# Designing a minibinder against a bacterial UBP-type domain-containing protein

Target sequence: MAQECAHLDQIRITDTDKHVCEDCVKTGSSWVHLRLCLSCGHVGCCDSSPNRHASKHFITSGHPLVRSIEAGESWVWCYVDRVVAGELAE

Starting binder, a helical protein of 87 residues: SEIIKEVEKLLDEMHKELKAAKAATAKASPEEKKKAEKKVLEKWAKKMVKPLAGMSQKTISSLMAEKGFTSDQIPQFIAPVQKLLNS

This is the structural model for those sequences.
Amino acid sequence: MAQECAHLDQIRITDTDKHVCEDCVKTGSSWVHLRLCLSCGHVGCCDSSPNRHASKHFITSGHPLVRSIEAGESWVWCYVDRVVAGELAE
Amino acid sequence: SEIIKEVEKLLDEMHKELKAAKAATAKASPEEKKKAEKKVLEKWAKKMVKPLAGMSQKTISSLMAEKGFTSDQIPQFIAPVQKLLNS
């Protein structure tokens, strides 16, 4: 309640069966962690990865929310409000 | 305030350690890179839970952004801190 994100109503997609960064596979690049855009379902690589496609997707789309899809992680991050906005099962 | 200055100093040290871990694993497998980064983040979450108690998530995130932490690194630190504060 205390750290509510103002953008939770923009969540449209909460899970994916994708397990690659689709942009990285086009160039044969590697990634470290994968993030799922909760507005449109884009799966991009994390900022520890060479290409940082998840953050680039935020910059170009304005979609505020990502979740981690790494095993054992459940957090949702809001780029705009800069908070962990919640958790999603699985 | 004195608490904010302490947190800023600790964040600088954590950031240096994250950069060192990235450099040390530059040629490692993706799984080894993940493990090294997680180890640093978990270590610092435990070290910082006391000085961060009572600080809002927005304040912590803003301080981290000002220090140059990436948007992806911030939630990877904040989430384990929240779990420790709630346990």

The site on the target combines strand residues, including Arg35, Trp75, Trp77 and Arg82 to Val84, with loops carrying Val32, His33 and Cys46 to Ser48. The binder meets it mainly through helices 2, 3 and 4. Nothing here is measured in a lab: both the structures and the effects of the swaps are computed predictions. Every swap is in the binder, and each mutant is built on and compared with the current lead, the best design up to that point.

1. K22Y/I78L is predicted to bind more tightly than the starting design. Lys22, in helix 1, sits near the target's Arg52, a pairing of two positive charges. Tyrosine removes that pairing and hydrogen-bonds to target Ser48. In helix 4, Leu78 rests against target Val84 just as isoleucine does. Relief of the repulsion is a plausible explanation, though neither swap is tested alone. Both carry forward.

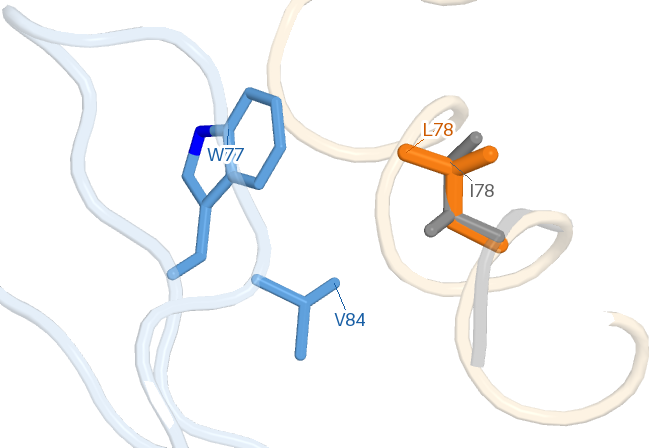
Close-up of I78L with target Trp77 and Val84, showing the old side chain in gray, the new one in orange and the target's residues in blue. Only one of the repeated predictions is pictured each time, with dashes for its possible hydrogen bonds; some don't hold up in repeat predictions, and the text doesn't count them.

2. D72L/Q76Y ranks far worse, and the model cannot place it reliably on the target. In the current lead, Asp72 of helix 4 forms a salt bridge with target Arg35, lies against Cys46 and Asp47, and hydrogen-bonds to Asp47 through its backbone. Gln76 hydrogen-bonds to target His33. Leucine cannot form a salt bridge, a likely cost, but the bulky tyrosine may also contribute.

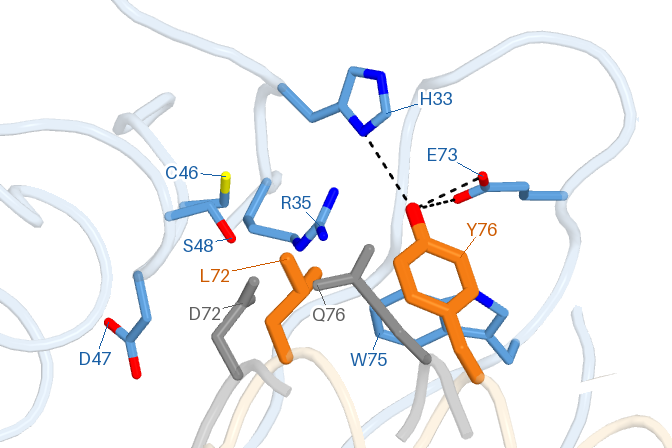
Q76Y and D72L, with target residues including His33, Arg35 and Asp47.

3. P75A leaves the ranking about the same. Alanine touches target Trp75 and Trp77, as proline does. Binder Ser71 gains contact with Trp77, while binder Leu78 loses target Val84. A small nonpolar side chain seems sufficient against these two aromatic rings. The current lead keeps its proline.

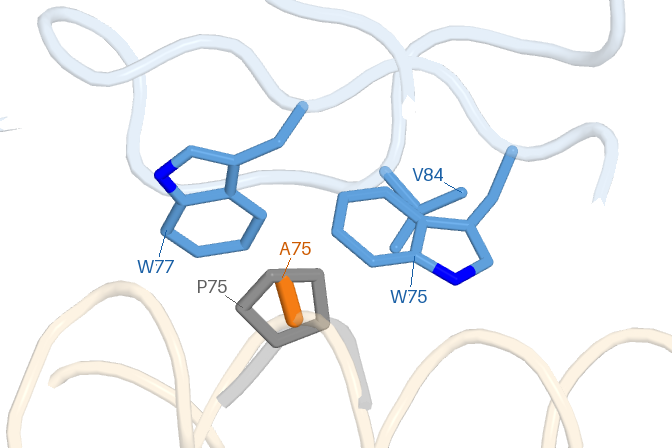
P75A beside target Trp75, Trp77 and Val84.

4. I60V/A65L/P75Q is expected to hurt. In helix 3, position 60 only grazes target Met1 with either side chain, and Leu65 makes fuller contact with target Arg82 than alanine does. Gln75 still meets both target tryptophans, but binder Asp72 loses its backbone bond to target Asp47, and binder Ser71 loses target Tyr79. The longer, polar glutamine may unsettle helix 4, although the three swaps cannot be separated.

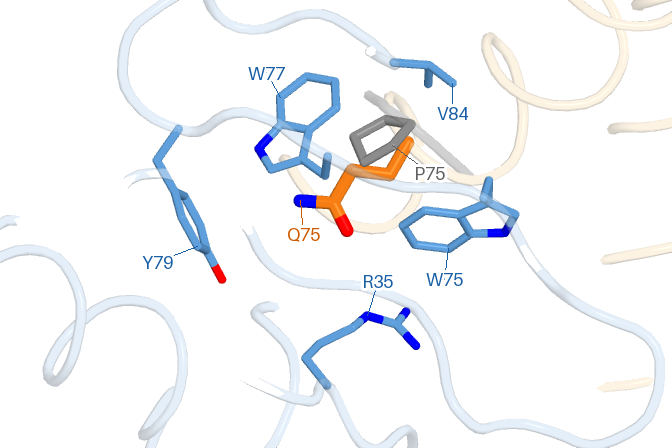
P75Q among target Arg35, Trp75, Trp77, Tyr79 and Val84.

5. Q57L/A79L is predicted to bind more weakly. Gln57, in helix 3, lies against target Met1, Val83 and Val84 and hydrogen-bonds to the Val84 backbone. Leucine has no polar tip for that bond and merely brushes target Glu4. Leu79 keeps alanine's contact with target Trp75 and adds Glu87, which apparently does not compensate. A hydrophobic neighborhood can still call for a polar side chain when backbone is exposed there.

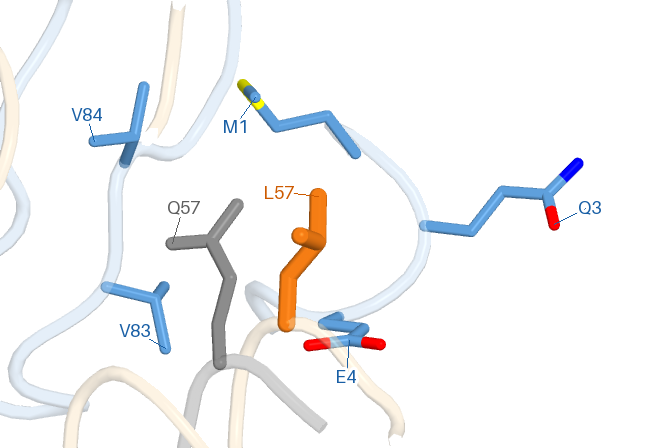
Q57L with target Met1, Gln3, Glu4, Val83 and Val84.

6. S61L/D72N ranks far worse and yields no dependable model of the complex. Ser61, in helix 3, sits against target Arg82 and hydrogen-bonds to its backbone, which needs a hydroxyl that leucine lacks. Asn72 keeps roughly the shape of aspartate but gives up the charge that pairs with target Arg35. Either loss, or both, could be responsible.

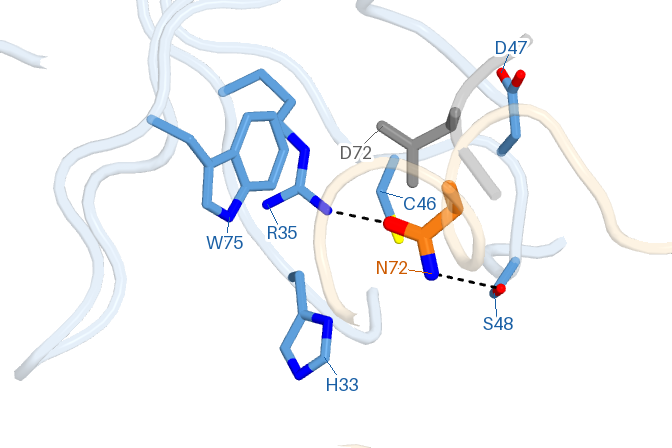
D72N with target residues including Arg35, Cys46 and Asp47.

7. Q82L is predicted to bind much more tightly. Gln82, in helix 4, only skims target Met1, Gln3 and Val84, whereas leucine settles against Val84. Covering that valine with a nonpolar side chain probably explains the gain, and a single swap can take the credit. Elsewhere, binder Asp72 adds a bond to the backbone of target Asp47, though the two negative charges also come close. This mutant becomes the current lead.

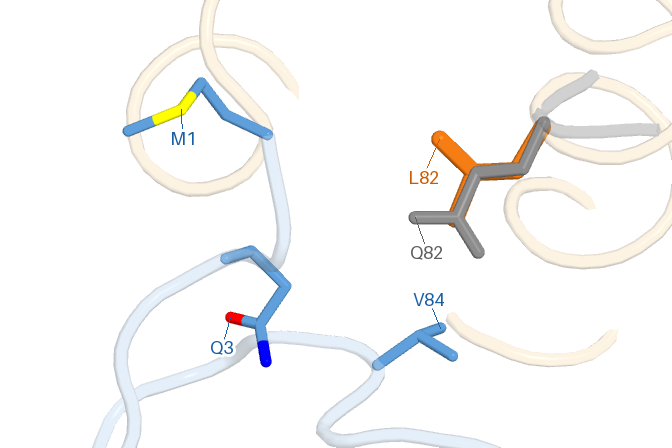
Q82L beside target Met1, Gln3 and Val84.

8. E31D makes no appreciable difference to the ranking. Neither glutamate nor the shorter aspartate holds a lasting contact with the target from this helix 2 position, so there is little to gain or lose. The swap is not kept.

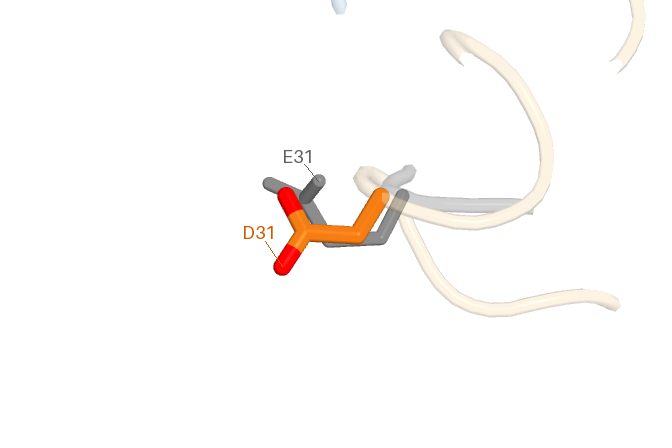
E31D, with no target residue close enough to be drawn.

9. With P75I/Q76E, the design ranks worse. Ile75 still contacts target Trp75 and Trp77. Position 76, by now only loosely touching the target, acquires a negative charge near target Glu73. Helix 2 also changes partners: binder Lys34 loses its salt bridge to target Glu70 and approaches the positive Arg35. Charge repulsion and the bulk of isoleucine are both plausible causes.

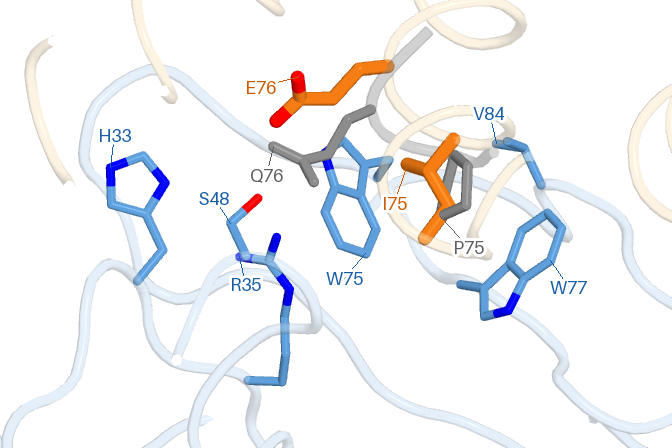
P75I and Q76E, with target residues including His33, Arg35, Trp75 and Trp77.

10. S61I/Q76L is expected to hurt considerably. Ile61 touches target Trp77 and Val83 but gives up serine's bond to the Arg82 backbone. Leu76 remains as peripheral as glutamine, so suspicion falls mainly on position 61. New hydrophobic contact there does not seem to replace a short, well-placed hydrogen bond.

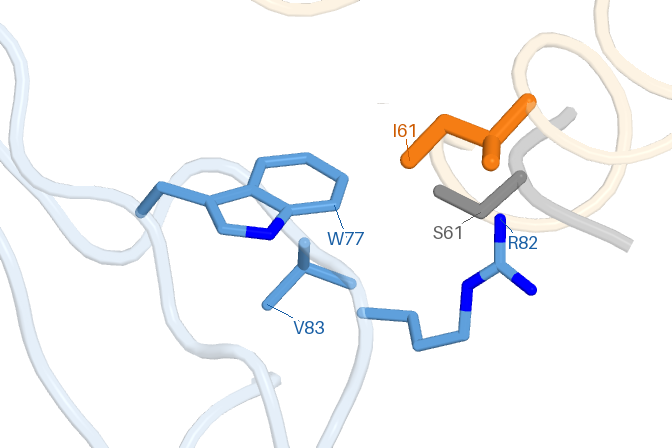
S61I with target Trp77, Arg82 and Val83.

11. Predicted binding is much weaker for E37T/Q57M/K58L. Glu37, in helix 2, hydrogen-bonds to target His33 and Ser48, while the shorter threonine scarcely reaches His33. Met57 keeps glutamine's contacts with target Gln3, Val83 and Val84, but not the backbone bond. Leu58 loses lysine's contact with target Val83. The missing hydrogen bonds offer a likely explanation, without singling out one swap.

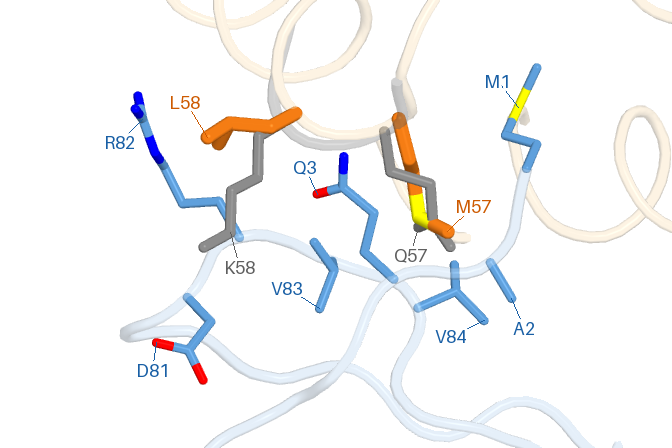
Q57M and K58L, with target residues including Gln3, Arg82, Val83 and Val84.

12. Y22R/K58E/P75L ranks far worse, with no trustworthy placement on the target. In the current lead, Tyr22 touches target Ser48, Lys58 touches target Val83, and Pro75 touches both target tryptophans. Arginine would restore a positive charge near target Arg52, glutamate reverses the charge at 58, and leucine might crowd the rings. Without a reliable structure, these remain conjectures.

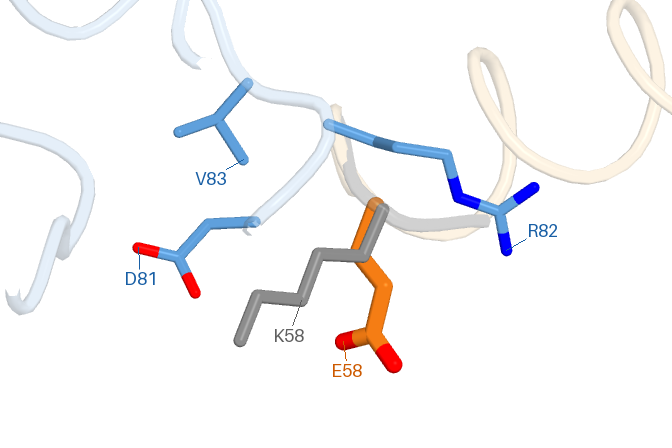
K58E laid onto the earlier design's pose, with target Asp81, Arg82 and Val83.

13. P75M is predicted to bind much more weakly. Methionine keeps contact with target Trp77 but loses Trp75. The accompanying changes at binder Ser71 and Leu78 also occur with the harmless P75A, so they are unlikely to be the cause. Size probably matters here: proline and alanine fit, whereas every mutant with a larger residue at 75 ranks lower.

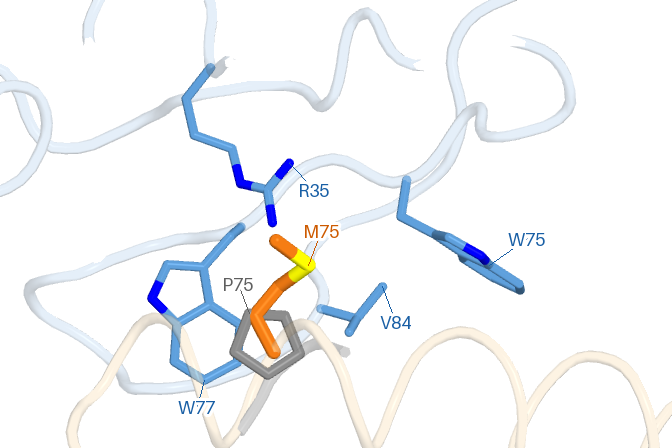
P75M among target Arg35, Trp75, Trp77 and Val84.

14. E37D/S61R/A79L ranks far worse, and its position on the target is uncertain. Aspartate shortens the side chain that reaches target His33 and Ser48. Arginine replaces the small serine with a long positive side chain beside target Arg82, and leucine adds bulk against target Trp75. This fits the earlier losses involving these positions, but does not apportion blame.

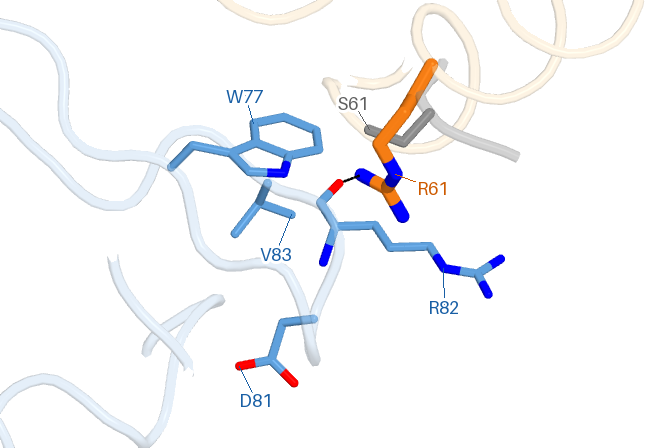
S61R with target Trp77, Asp81, Arg82 and Val83.

15. K33I/L52A/I74Q is expected to help. Ile33, in helix 2, replaces lysine against target Val32, a natural partner for a nonpolar side chain. Ala52 lightly touches target Met1, where leucine has no lasting contact. Gln74 lies against target Trp77 as isoleucine does, and binder Leu78 moves from target Val84 to Trp77. These modest changes do not clearly explain the gain. All three swaps enter the current lead.

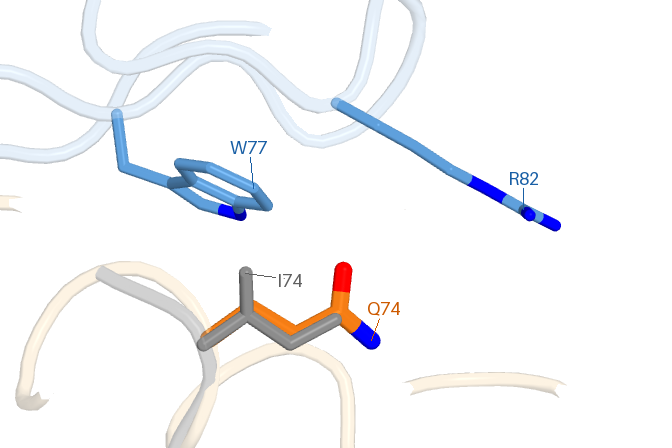
I74Q beside target Trp77 and Arg82.

16. S62R ranks about level with the current lead. Ser62, in helix 3, only brushes target Arg82, and arginine finds no stable partner. Although adjacent to Ser61, this position seems to have room for a long side chain, presumably because it can point into solvent. Serine stays.

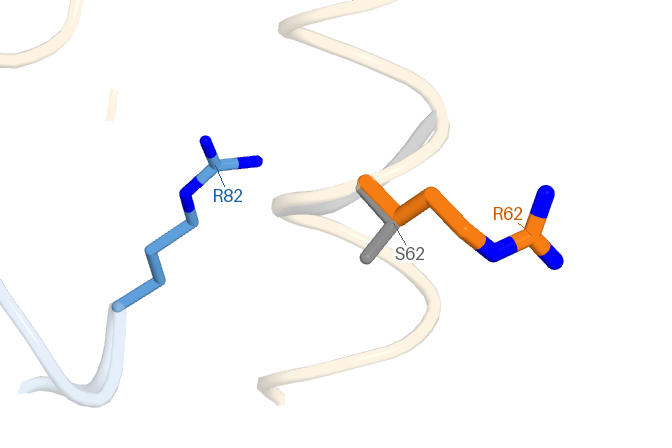
S62R near target Arg82.

17. Y22F/T70E/D72W is predicted to bind far more weakly. Phe22 loses tyrosine's contact with target Ser48. In the loop before helix 4, Thr70 hydrogen-bonds to target Asp47, whereas glutamate, sharing that aspartate's charge, makes no lasting contact. Trp72 lies on target Asp47 and Ser48 but forfeits the Arg35 salt bridge and both bonds to Asp47. Dismantling this polar network probably accounts for much of the loss.

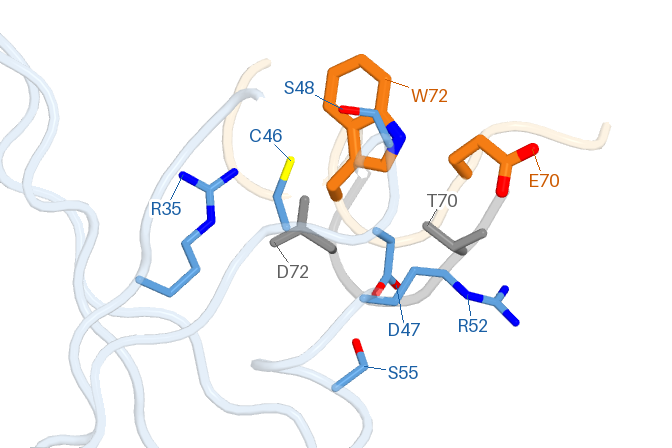
D72W and T70E, with target residues including Arg35, Asp47 and Ser48.

18. I33Y/K58E/L78I leaves predicted binding essentially unchanged. Tyr33 keeps the contact with target Val32, Glu58 forms a salt bridge with target Arg82, and Ile78 touches target Val84 as well as Trp77. However, binder Ser61 loses its bond to the Arg82 backbone, and binder Tyr22 and Glu37 lose target Ser48. Gains and losses may cancel, and Ser61's bond is evidently dispensable in this setting. None of the swaps is kept.

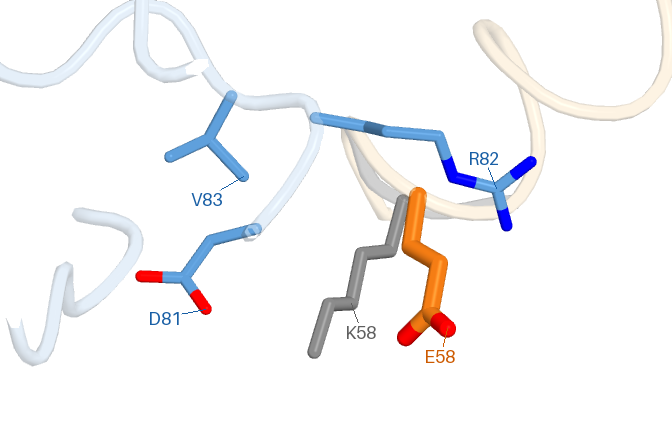
K58E with target Asp81, Arg82 and Val83.

The best design overall is mutant 15, which carries K22Y/K33I/L52A/I74Q/I78L/Q82L. It ranks far better than the start, and its interface is predicted with confidence.

Final sequence: SEIIKEVEKLLDEMHKELKAAYAATAKASPEEIKKAEKKVLEKWAKKMVKPAAGMSQKTISSLMAEKGFTSDQQPQFLAPVLKLLNS

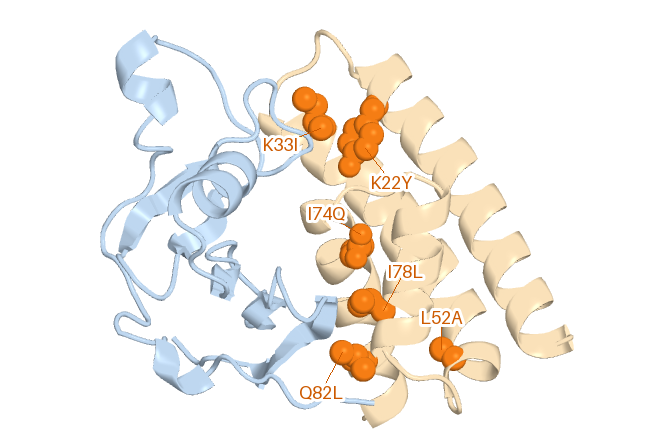
The whole final complex, with the target in pale blue, the binder in pale orange and the side chains that differ from the start as orange spheres.

For this target, the predictions favor a helix 4 that combines close nonpolar fit with a polar anchor. The clearest evidence comes from single swaps: leucine at binder position 82 to cover target Val84, and proline or alanine at 75 against target Trp75 and Trp77. Alanine at 79 and leucine or isoleucine at 78 complete that surface.

The predictions also favor keeping binder Asp72 for target Arg35 and Asp47, Thr70 for target Asp47, Ser61 and Gln57 for the target backbone at Arg82 and Val84, and Glu37 for target His33 and Ser48. Every mutant replacing one of these ranks lower, though always with other swaps present. Tyrosine at 22 and isoleucine at 33 suit target Ser48 and Val32, while binder positions 31 and 62 tolerate the swaps tried. The changes to avoid are added bulk at 61 or 75, loss of the negative charge at 72, new like-charge pairs, and trading an established hydrogen bond for hydrophobic contact alone.